Biochemist: The surface in question is a helical face edged by loops, where greasy side chains sit among charged ones. It belongs to enterobactin synthase component D from Pseudoduganella namucuonensis, and the sequence shown may be one domain of it. The binder is a nanobody, numbered sequentially along the chain.
Target sequence: MDDSLASNIADTIIDQHERQLLAGPWRFSQGLSLVFSAKESFFKAAFPLVKRYFDFDGVRMVDIDYAAKRFSLRVAEPLAPELPRGRILTGSFQYDEKSVFTVLAQRPSLS
Starting nanobody: EVQLVESGGGVVQPGGSLRLSCVASRIIVSLHAWAWYRQTPGNQRDWLATIFTSGDIFYADSVKGRFTVSRDNAKNTVYLQMNSLRPEDTALYYCRDWPLKYWGQGTLVTVSS
How does this template cover that surface?

Structural biologist: Everything here, structures and outcomes alike, is a likely but unverified prediction from a structural model; nothing is measured. In the modelled complex, the target's helices offer Leu5, Ile9, Thr12, Ile13, Phe36, Lys39, Glu40, Phe43, Lys44 and Phe47, and its loops offer Met1 and Tyr53 through Asp57. The binder's CDR2 covers the Glu40-Lys44 stretch: Phe52 and Phe58 supply bulk, Thr53 hydrogen-bonds to Glu40, Ser54 hydrogen-bonds to Lys44, and Asp56 forms a salt bridge with Lys44. In CDR3, Trp98 lies against Phe36 and Phe56, Pro99 and Leu100 reach the hydrophobic helix residues, and Lys101 pairs with Asp55. Framework Trp47 adds contact with Phe47 and Tyr53.

Biochemist: The first step makes two CDR2 replacements, T53A and F58H. What happens?

Structural biologist: Together they are predicted to destabilize the complex, so the template stays unchanged. Thr53 bonds to Glu40 through both backbone and side chain, while Phe58 rests on Lys44 and Phe47. The model finds no reliable placement for the variant, so its new contacts can't be read. Alanine has no hydroxyl and histidine is more polar than phenylalanine; either change could plausibly hurt, but the pair can't be separated.

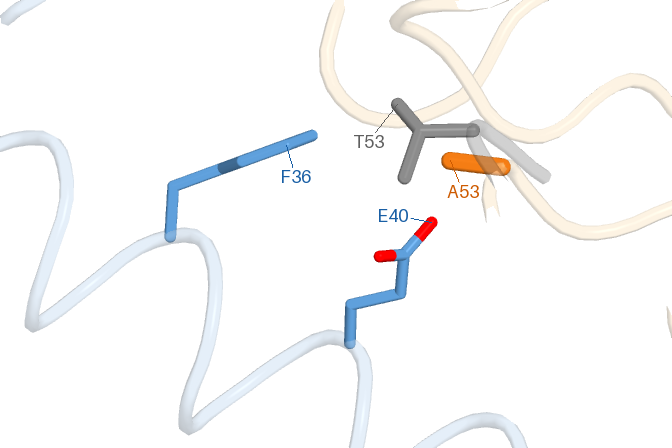
Close-up of T53A beside target residues Phe36 and Glu40, with the old side chain gray, the new one orange and the target's residues blue. Only one of the repeated predictions is pictured each time, with dashes for its possible hydrogen bonds; a bond that most other predictions lack is treated as absent in the text.

Biochemist: Now CDR3, with W98H and K101L together. How does the pair fare?

Structural biologist: It is less likely to bind, by the model, and is not carried forward. In the template, Trp98 covers the target's Phe36 and Phe56, and Lys101 touches Thr12 and pairs with Asp55. Histidine is a smaller ring, and leucine cannot pair with an acid. Those losses probably matter, though the variant's pose is too uncertain to say which counts more.

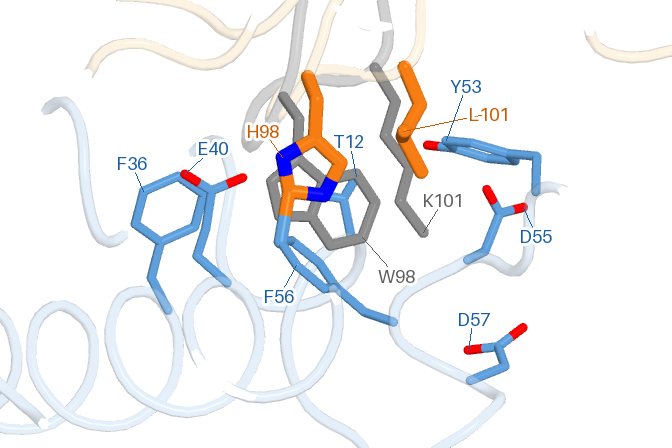
Close-up of W98H and K101L near target residues Thr12, Phe36, Glu40, Tyr53, Asp55, Phe56 and Asp57.

Biochemist: The next step combines F58S in CDR2 with R96Y and P99Y in CDR3. Does the interface accept them?

Structural biologist: No, the trio is predicted to be harmful, and the template stands. Phe58 covers Lys44 and Phe47; Arg96 only comes near Asp55; Pro99 touches Ile9, Ile13 and Phe36, and its backbone hydrogen-bonds to Thr12. Serine gives up most of the bulk at 58, a likely cost, but the model offers no dependable pose and the three effects remain tangled.

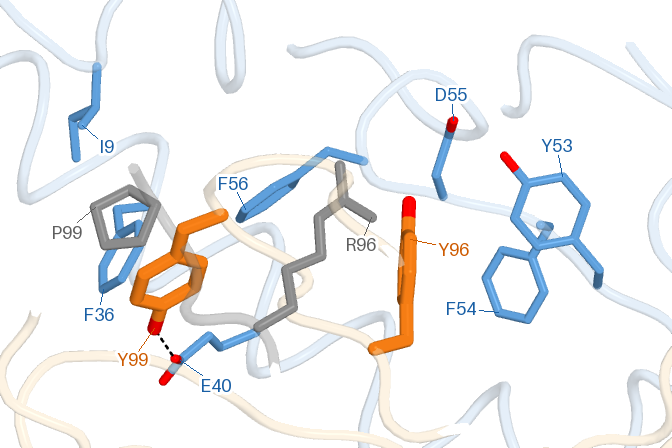
Close-up of P99Y and R96Y near target residues Ile9, Phe36, Glu40, Tyr53, Phe54, Asp55 and Phe56.

Biochemist: What about P99D with K101A, again in CDR3?

Structural biologist: This pair is also predicted to destabilize the complex, so neither replacement is kept. Pro99 sits among Ile9, Ile13 and Phe36, where a charged aspartate looks poorly suited. Lys101 faces Asp55, and alanine has no charge to answer it. Both ideas are inferences, since the variant's placement is unresolved and the replacements arrive together.

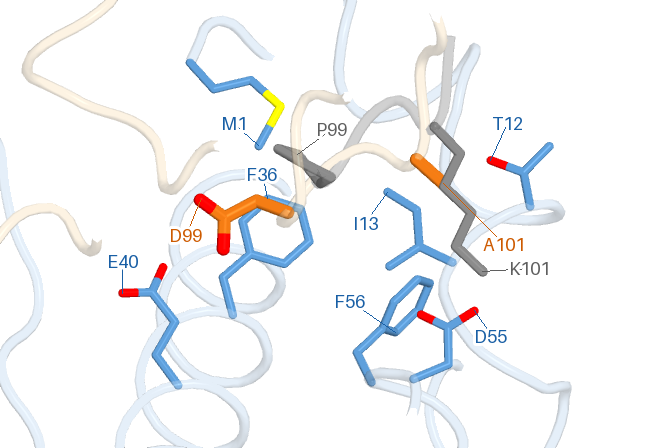
Close-up of P99D and K101A near target residues Met1, Thr12, Ile13, Phe36, Glu40, Asp55 and Phe56.

Biochemist: A single replacement follows in CDR2: S54D, facing Lys44. What does the model say?

Structural biologist: It is predicted to stabilize the complex, and S54D joins the template. Ser54 makes a hydrogen bond to Lys44; Asp54 makes a salt bridge with it instead. Matching a positive side chain with a negative one is the probable benefit. It comes even though Pro99 loses its contact with Ile9.

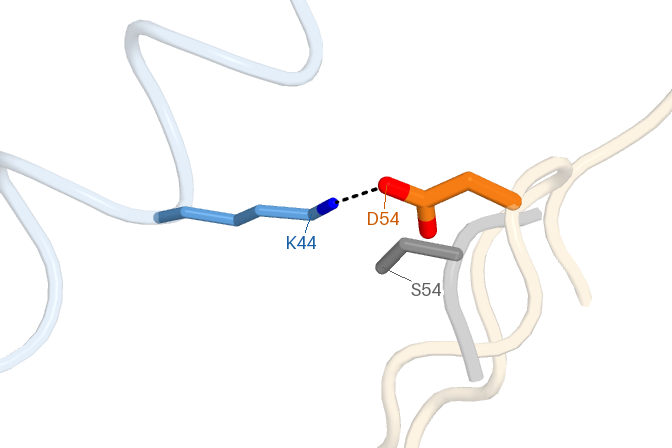
Close-up of S54D beside target residue Lys44.

Biochemist: With Asp54 in place, T53I tests the neighbouring position. Is a greasier side chain accepted there?

Structural biologist: The model finds it less likely to bind, so Thr53 stays. Thr53 touches Phe36 and Glu40 and holds Glu40 with hydrogen bonds from its backbone and its side chain. Ile53 keeps only the Phe36 contact. Isoleucine has no hydroxyl, and losing polar contact with Glu40 probably outweighs its extra hydrophobic character.

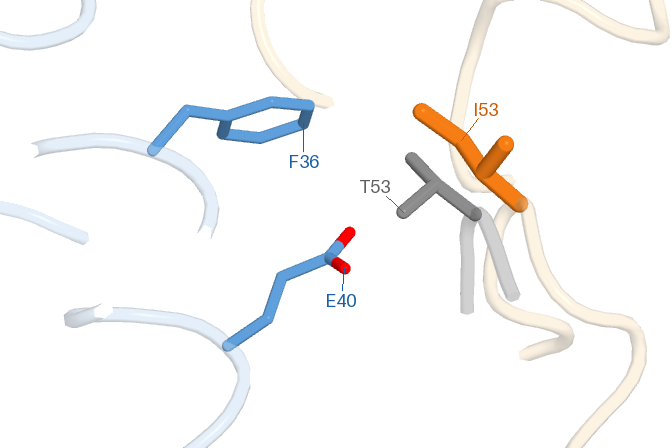
Close-up of T53I beside target residues Phe36 and Glu40.

Biochemist: The next step touches all three loops: L31D in CDR1, F52L in CDR2 and P99Q in CDR3. What is the combined effect?

Structural biologist: The combination is predicted to be helpful, and all three replacements enter the template. Leu31 lies only near Met1 and Phe36, and Asp31 makes no steady contact. Leu52 keeps Glu40, Phe43 and Lys44 but gives up Phe56. Gln99 trades Ile13 for Phe56 while keeping Phe36. Elsewhere, Phe58 and Trp98 gain Phe43, while Thr53 loses Phe36 and Lys101 loses its salt bridge with Asp55. The gains around Phe43 may help, but no single replacement can claim the credit.

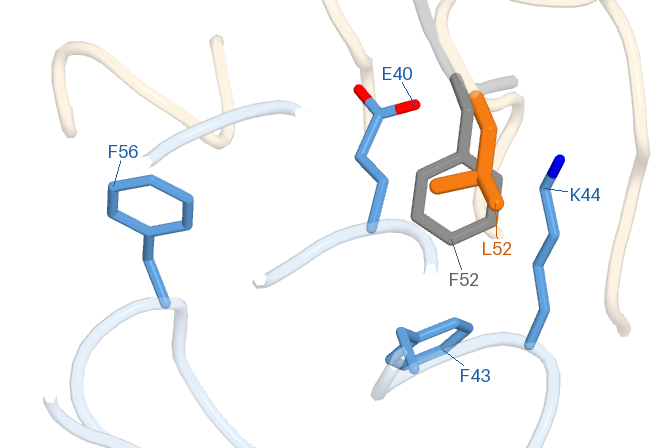
Close-up of F52L near target residues Glu40, Phe43, Lys44 and Phe56.

Biochemist: Position 99 now holds glutamine. What does Q99W do?

Structural biologist: It is predicted to be harmless but no improvement, so Gln99 remains. Trp99 still covers Phe36 and Phe56 and adds a hydrogen bond to Glu40. The contacts alone don't explain why that extra bond brings no predicted gain.

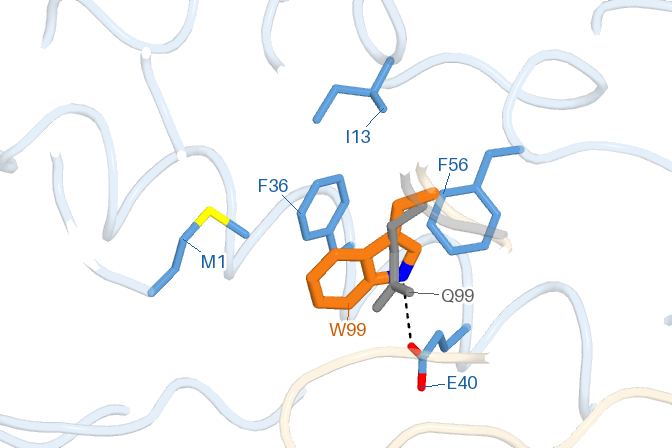
Close-up of Q99W near target residues Met1, Ile13, Phe36, Glu40 and Phe56.

Biochemist: And Q99F, another aromatic at the same place?

Structural biologist: Again the model sees essentially no change, and the template keeps Gln99. Phe99 holds on to Phe36 but drops Phe56, which the binder's Lys101 picks up instead. That exchange may be why the result is level. Glutamine, tryptophan and phenylalanine all seem to be tolerated here.

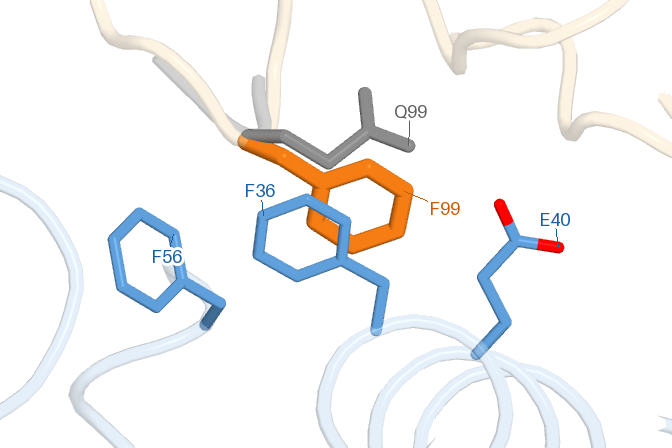
Close-up of Q99F near target residues Phe36, Glu40 and Phe56.

Biochemist: The following step makes three replacements: H32G in CDR1, with L52F and D54S in CDR2. Two of them restore starting residues. How does it score with the model?

Structural biologist: It is predicted to destabilize the complex strongly, and none of the three is kept. His32 lies near Met1, and Gly32 merely nears Phe36. Phe52 makes the same contacts as Leu52. At 54, the salt bridge with Lys44 reverts to a hydrogen bond, though aspartate's like charge near Glu40 also goes. Phe58 loses Phe43, while Thr53 regains Phe36. Losing the charge pair with Lys44 is a plausible part of the harm, but the step cannot isolate it.

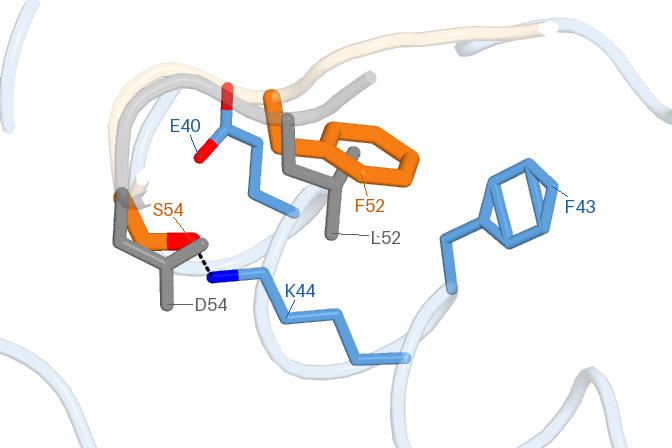
Close-up of L52F and D54S near target residues Glu40, Phe43 and Lys44.

Biochemist: Position 32 is then tested alone, with H32F. What changes?

Structural biologist: The complex is predicted to be more stable, so Phe32 is carried forward. His32 has only a loose approach to Met1, whereas Phe32 settles against Met1, Ile9 and Phe36. A large nonpolar ring probably suits this hydrophobic patch better than histidine. Trp98 also gains a side-chain hydrogen bond to the backbone of Phe54.

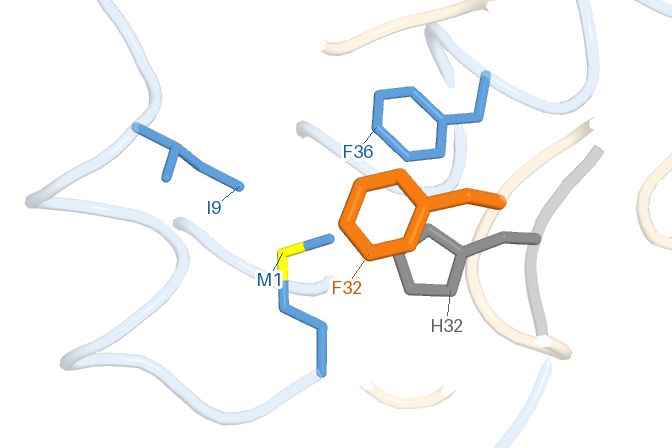
Close-up of H32F near target residues Met1, Ile9 and Phe36.

Biochemist: F58Y keeps the ring and adds a hydroxyl. Does that matter?

Structural biologist: Not noticeably, by the model; it is neutral, and Phe58 stays. Both side chains cover Phe43, Lys44 and Phe47. The shared aromatic bulk likely accounts for the similar result, and the hydroxyl gains no listed contact.

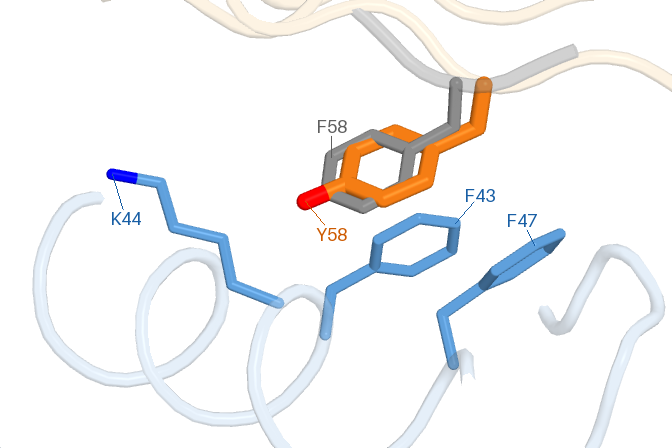
Close-up of F58Y near target residues Phe43, Lys44 and Phe47.

Biochemist: Now D31W in CDR1 joins R96M and W98I in CDR3. What is the verdict?

Structural biologist: The trio is predicted to be severely harmful, and the template is unchanged. By this stage Asp31 touches Met1 and hydrogen-bonds to its backbone. Arg96 bonds to Tyr53 and pairs with Asp55. Trp98 spans Lys39, Glu40, Phe43, Tyr53, Asp55 and Phe56, and bonds to the backbone of Phe54. Methionine cannot supply arginine's charge, and isoleucine lacks tryptophan's broad ring, so lost contact is a reasonable suspicion. With no trustworthy variant pose, the blame stays shared.

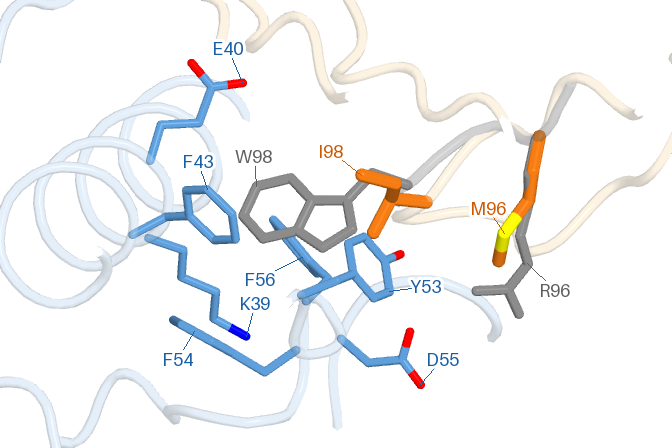
Close-up of W98I and R96M, laid onto the earlier design's pose, near target residues Lys39, Glu40, Phe43, Tyr53, Phe54, Asp55 and Phe56.

Biochemist: L52P changes one CDR2 residue. Can proline stand in for leucine?

Structural biologist: The model says no: binding is far less likely, and Leu52 remains. Pro52 keeps Glu40 and Lys44 but loses Phe43. Asp56 loses its contact and salt bridge with Lys44, and Arg96 loses its bond to Tyr53. Thr50 gains Phe43 and Asp54 gains a backbone bond to Lys44, without rescuing the prediction. Proline's rigidity may disturb the loop.

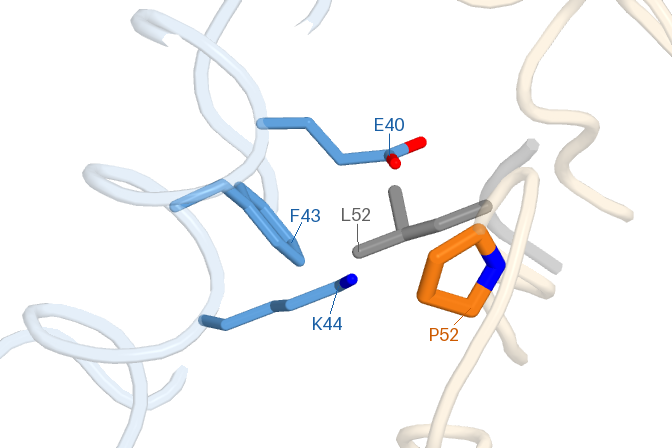
Close-up of L52P near target residues Glu40, Phe43 and Lys44.

Biochemist: T50S is a smaller change, at the edge of CDR2. Is it noticed?

Structural biologist: Yes, it is predicted to be harmful, so Thr50 stays. Thr50 only approaches Tyr53, and Ser50 has no steady contact. Arg96 loses both Tyr53 and Asp55, and Trp98 loses Glu40, while Gln99 gains Ile13 and Lys101 regains its salt bridge with Asp55. Serine is one methyl smaller, but the contacts don't clearly show how that leads to the wider shifts.

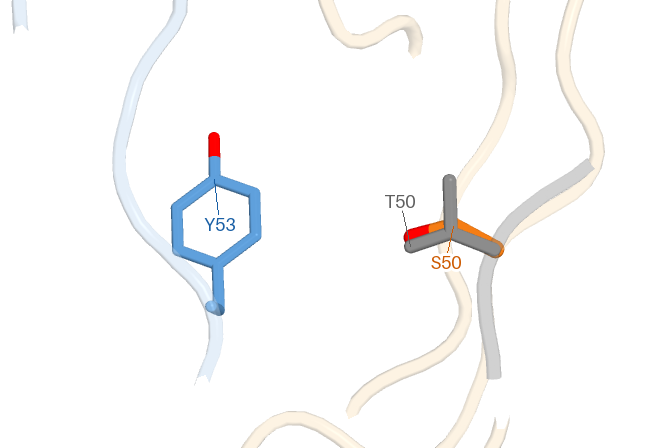
Close-up of T50S beside target residue Tyr53.

Biochemist: F58S returns, this time by itself. What does it show?

Structural biologist: On its own it is predicted to destabilize the complex, and Phe58 is retained. Ser58 still meets Phe47 but loses Phe43 and Lys44, and Asp56 loses its salt bridge with Lys44. The small, polar side chain probably cannot fill the space that phenylalanine or tyrosine covers.

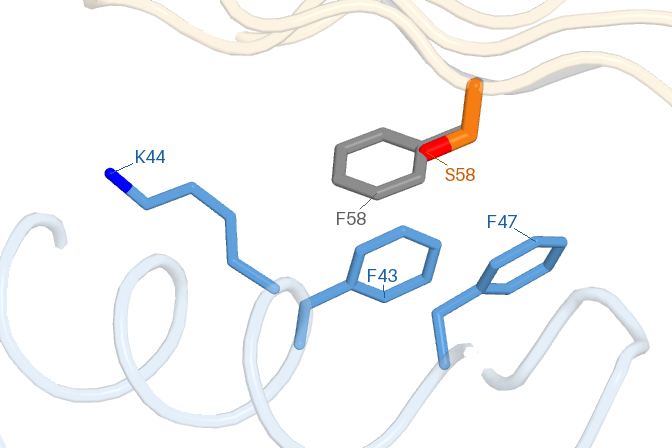
Close-up of F58S near target residues Phe43, Lys44 and Phe47.

Biochemist: Next come I28P in CDR1 and D56T in CDR2. Do they help or hurt together?

Structural biologist: Together they make binding more likely, by the model, and both are carried forward. Ile28 has no steady contact, whereas Pro28 meets Leu5. Thr56 still touches Lys44 but gives up the salt bridge. Phe32 exchanges Met1 for Leu5, and Arg96 loses its bond to Tyr53. New nonpolar contact at Leu5 may offset the lost charge pair, especially as Asp54 still holds Lys44, but the two effects aren't separated.

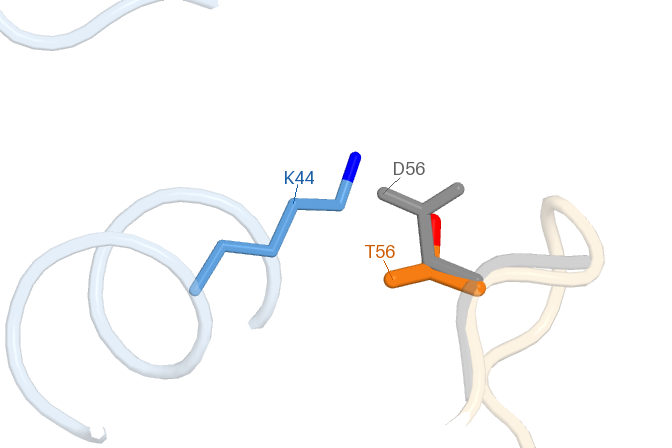
Close-up of D56T beside target residue Lys44.

Biochemist: Which design stands as the overall best?

Structural biologist: This one, the template with I28P and D56T added. It is predicted to bind far better than the starting nanobody, with a confidently modelled interface. It also carries L31D, H32F, F52L, S54D and P99Q.
Best design: EVQLVESGGGVVQPGGSLRLSCVASRIPVSDFAWAWYRQTPGNQRDWLATILTDGTIFYADSVKGRFTVSRDNAKNTVYLQMNSLRPEDTALYYCRDWQLKYWGQGTLVTVSS

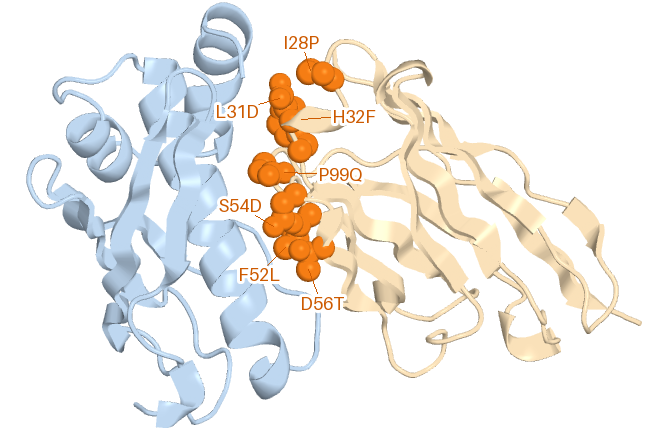
The whole complex, with the target pale blue, the binder pale orange and the side chains that differ from the start shown as orange spheres.

Biochemist: So what does this target want from a binder?

Structural biologist: The predictions favor a nonpolar CDR1 edge: Phe32 against Leu5, Ile9 and Phe36 has the clearest support, while Pro28 at Leu5 is promising but untested alone. In CDR2, they favor an acid at 54 for Lys44, and threonine at 53, whose polar hold on Glu40 isoleucine fails to keep. Position 58 wants an aromatic ring, phenylalanine or tyrosine, over Phe43, Lys44 and Phe47. Leucine suits 52, where proline is best avoided; its advantage over phenylalanine is unproven. Thr50 is worth keeping, even though its contacts don't explain why. An acid at 56 seems dispensable when Asp54 is present.

In CDR3, keeping the broad Trp98 among Phe43, Tyr53 and Phe56 looks wise, as does keeping Lys101 near the acids Asp55 and Asp57. Replacements at both fare badly, but only in combinations. Position 99 tolerates glutamine, tryptophan or phenylalanine beside Phe36; aspartate and tyrosine appear only in harmful combinations, so their own effects stay open. Above all, the predictions advise against trading aromatic bulk for small polar side chains over the phenylalanines, or giving up the charge partner of Lys44.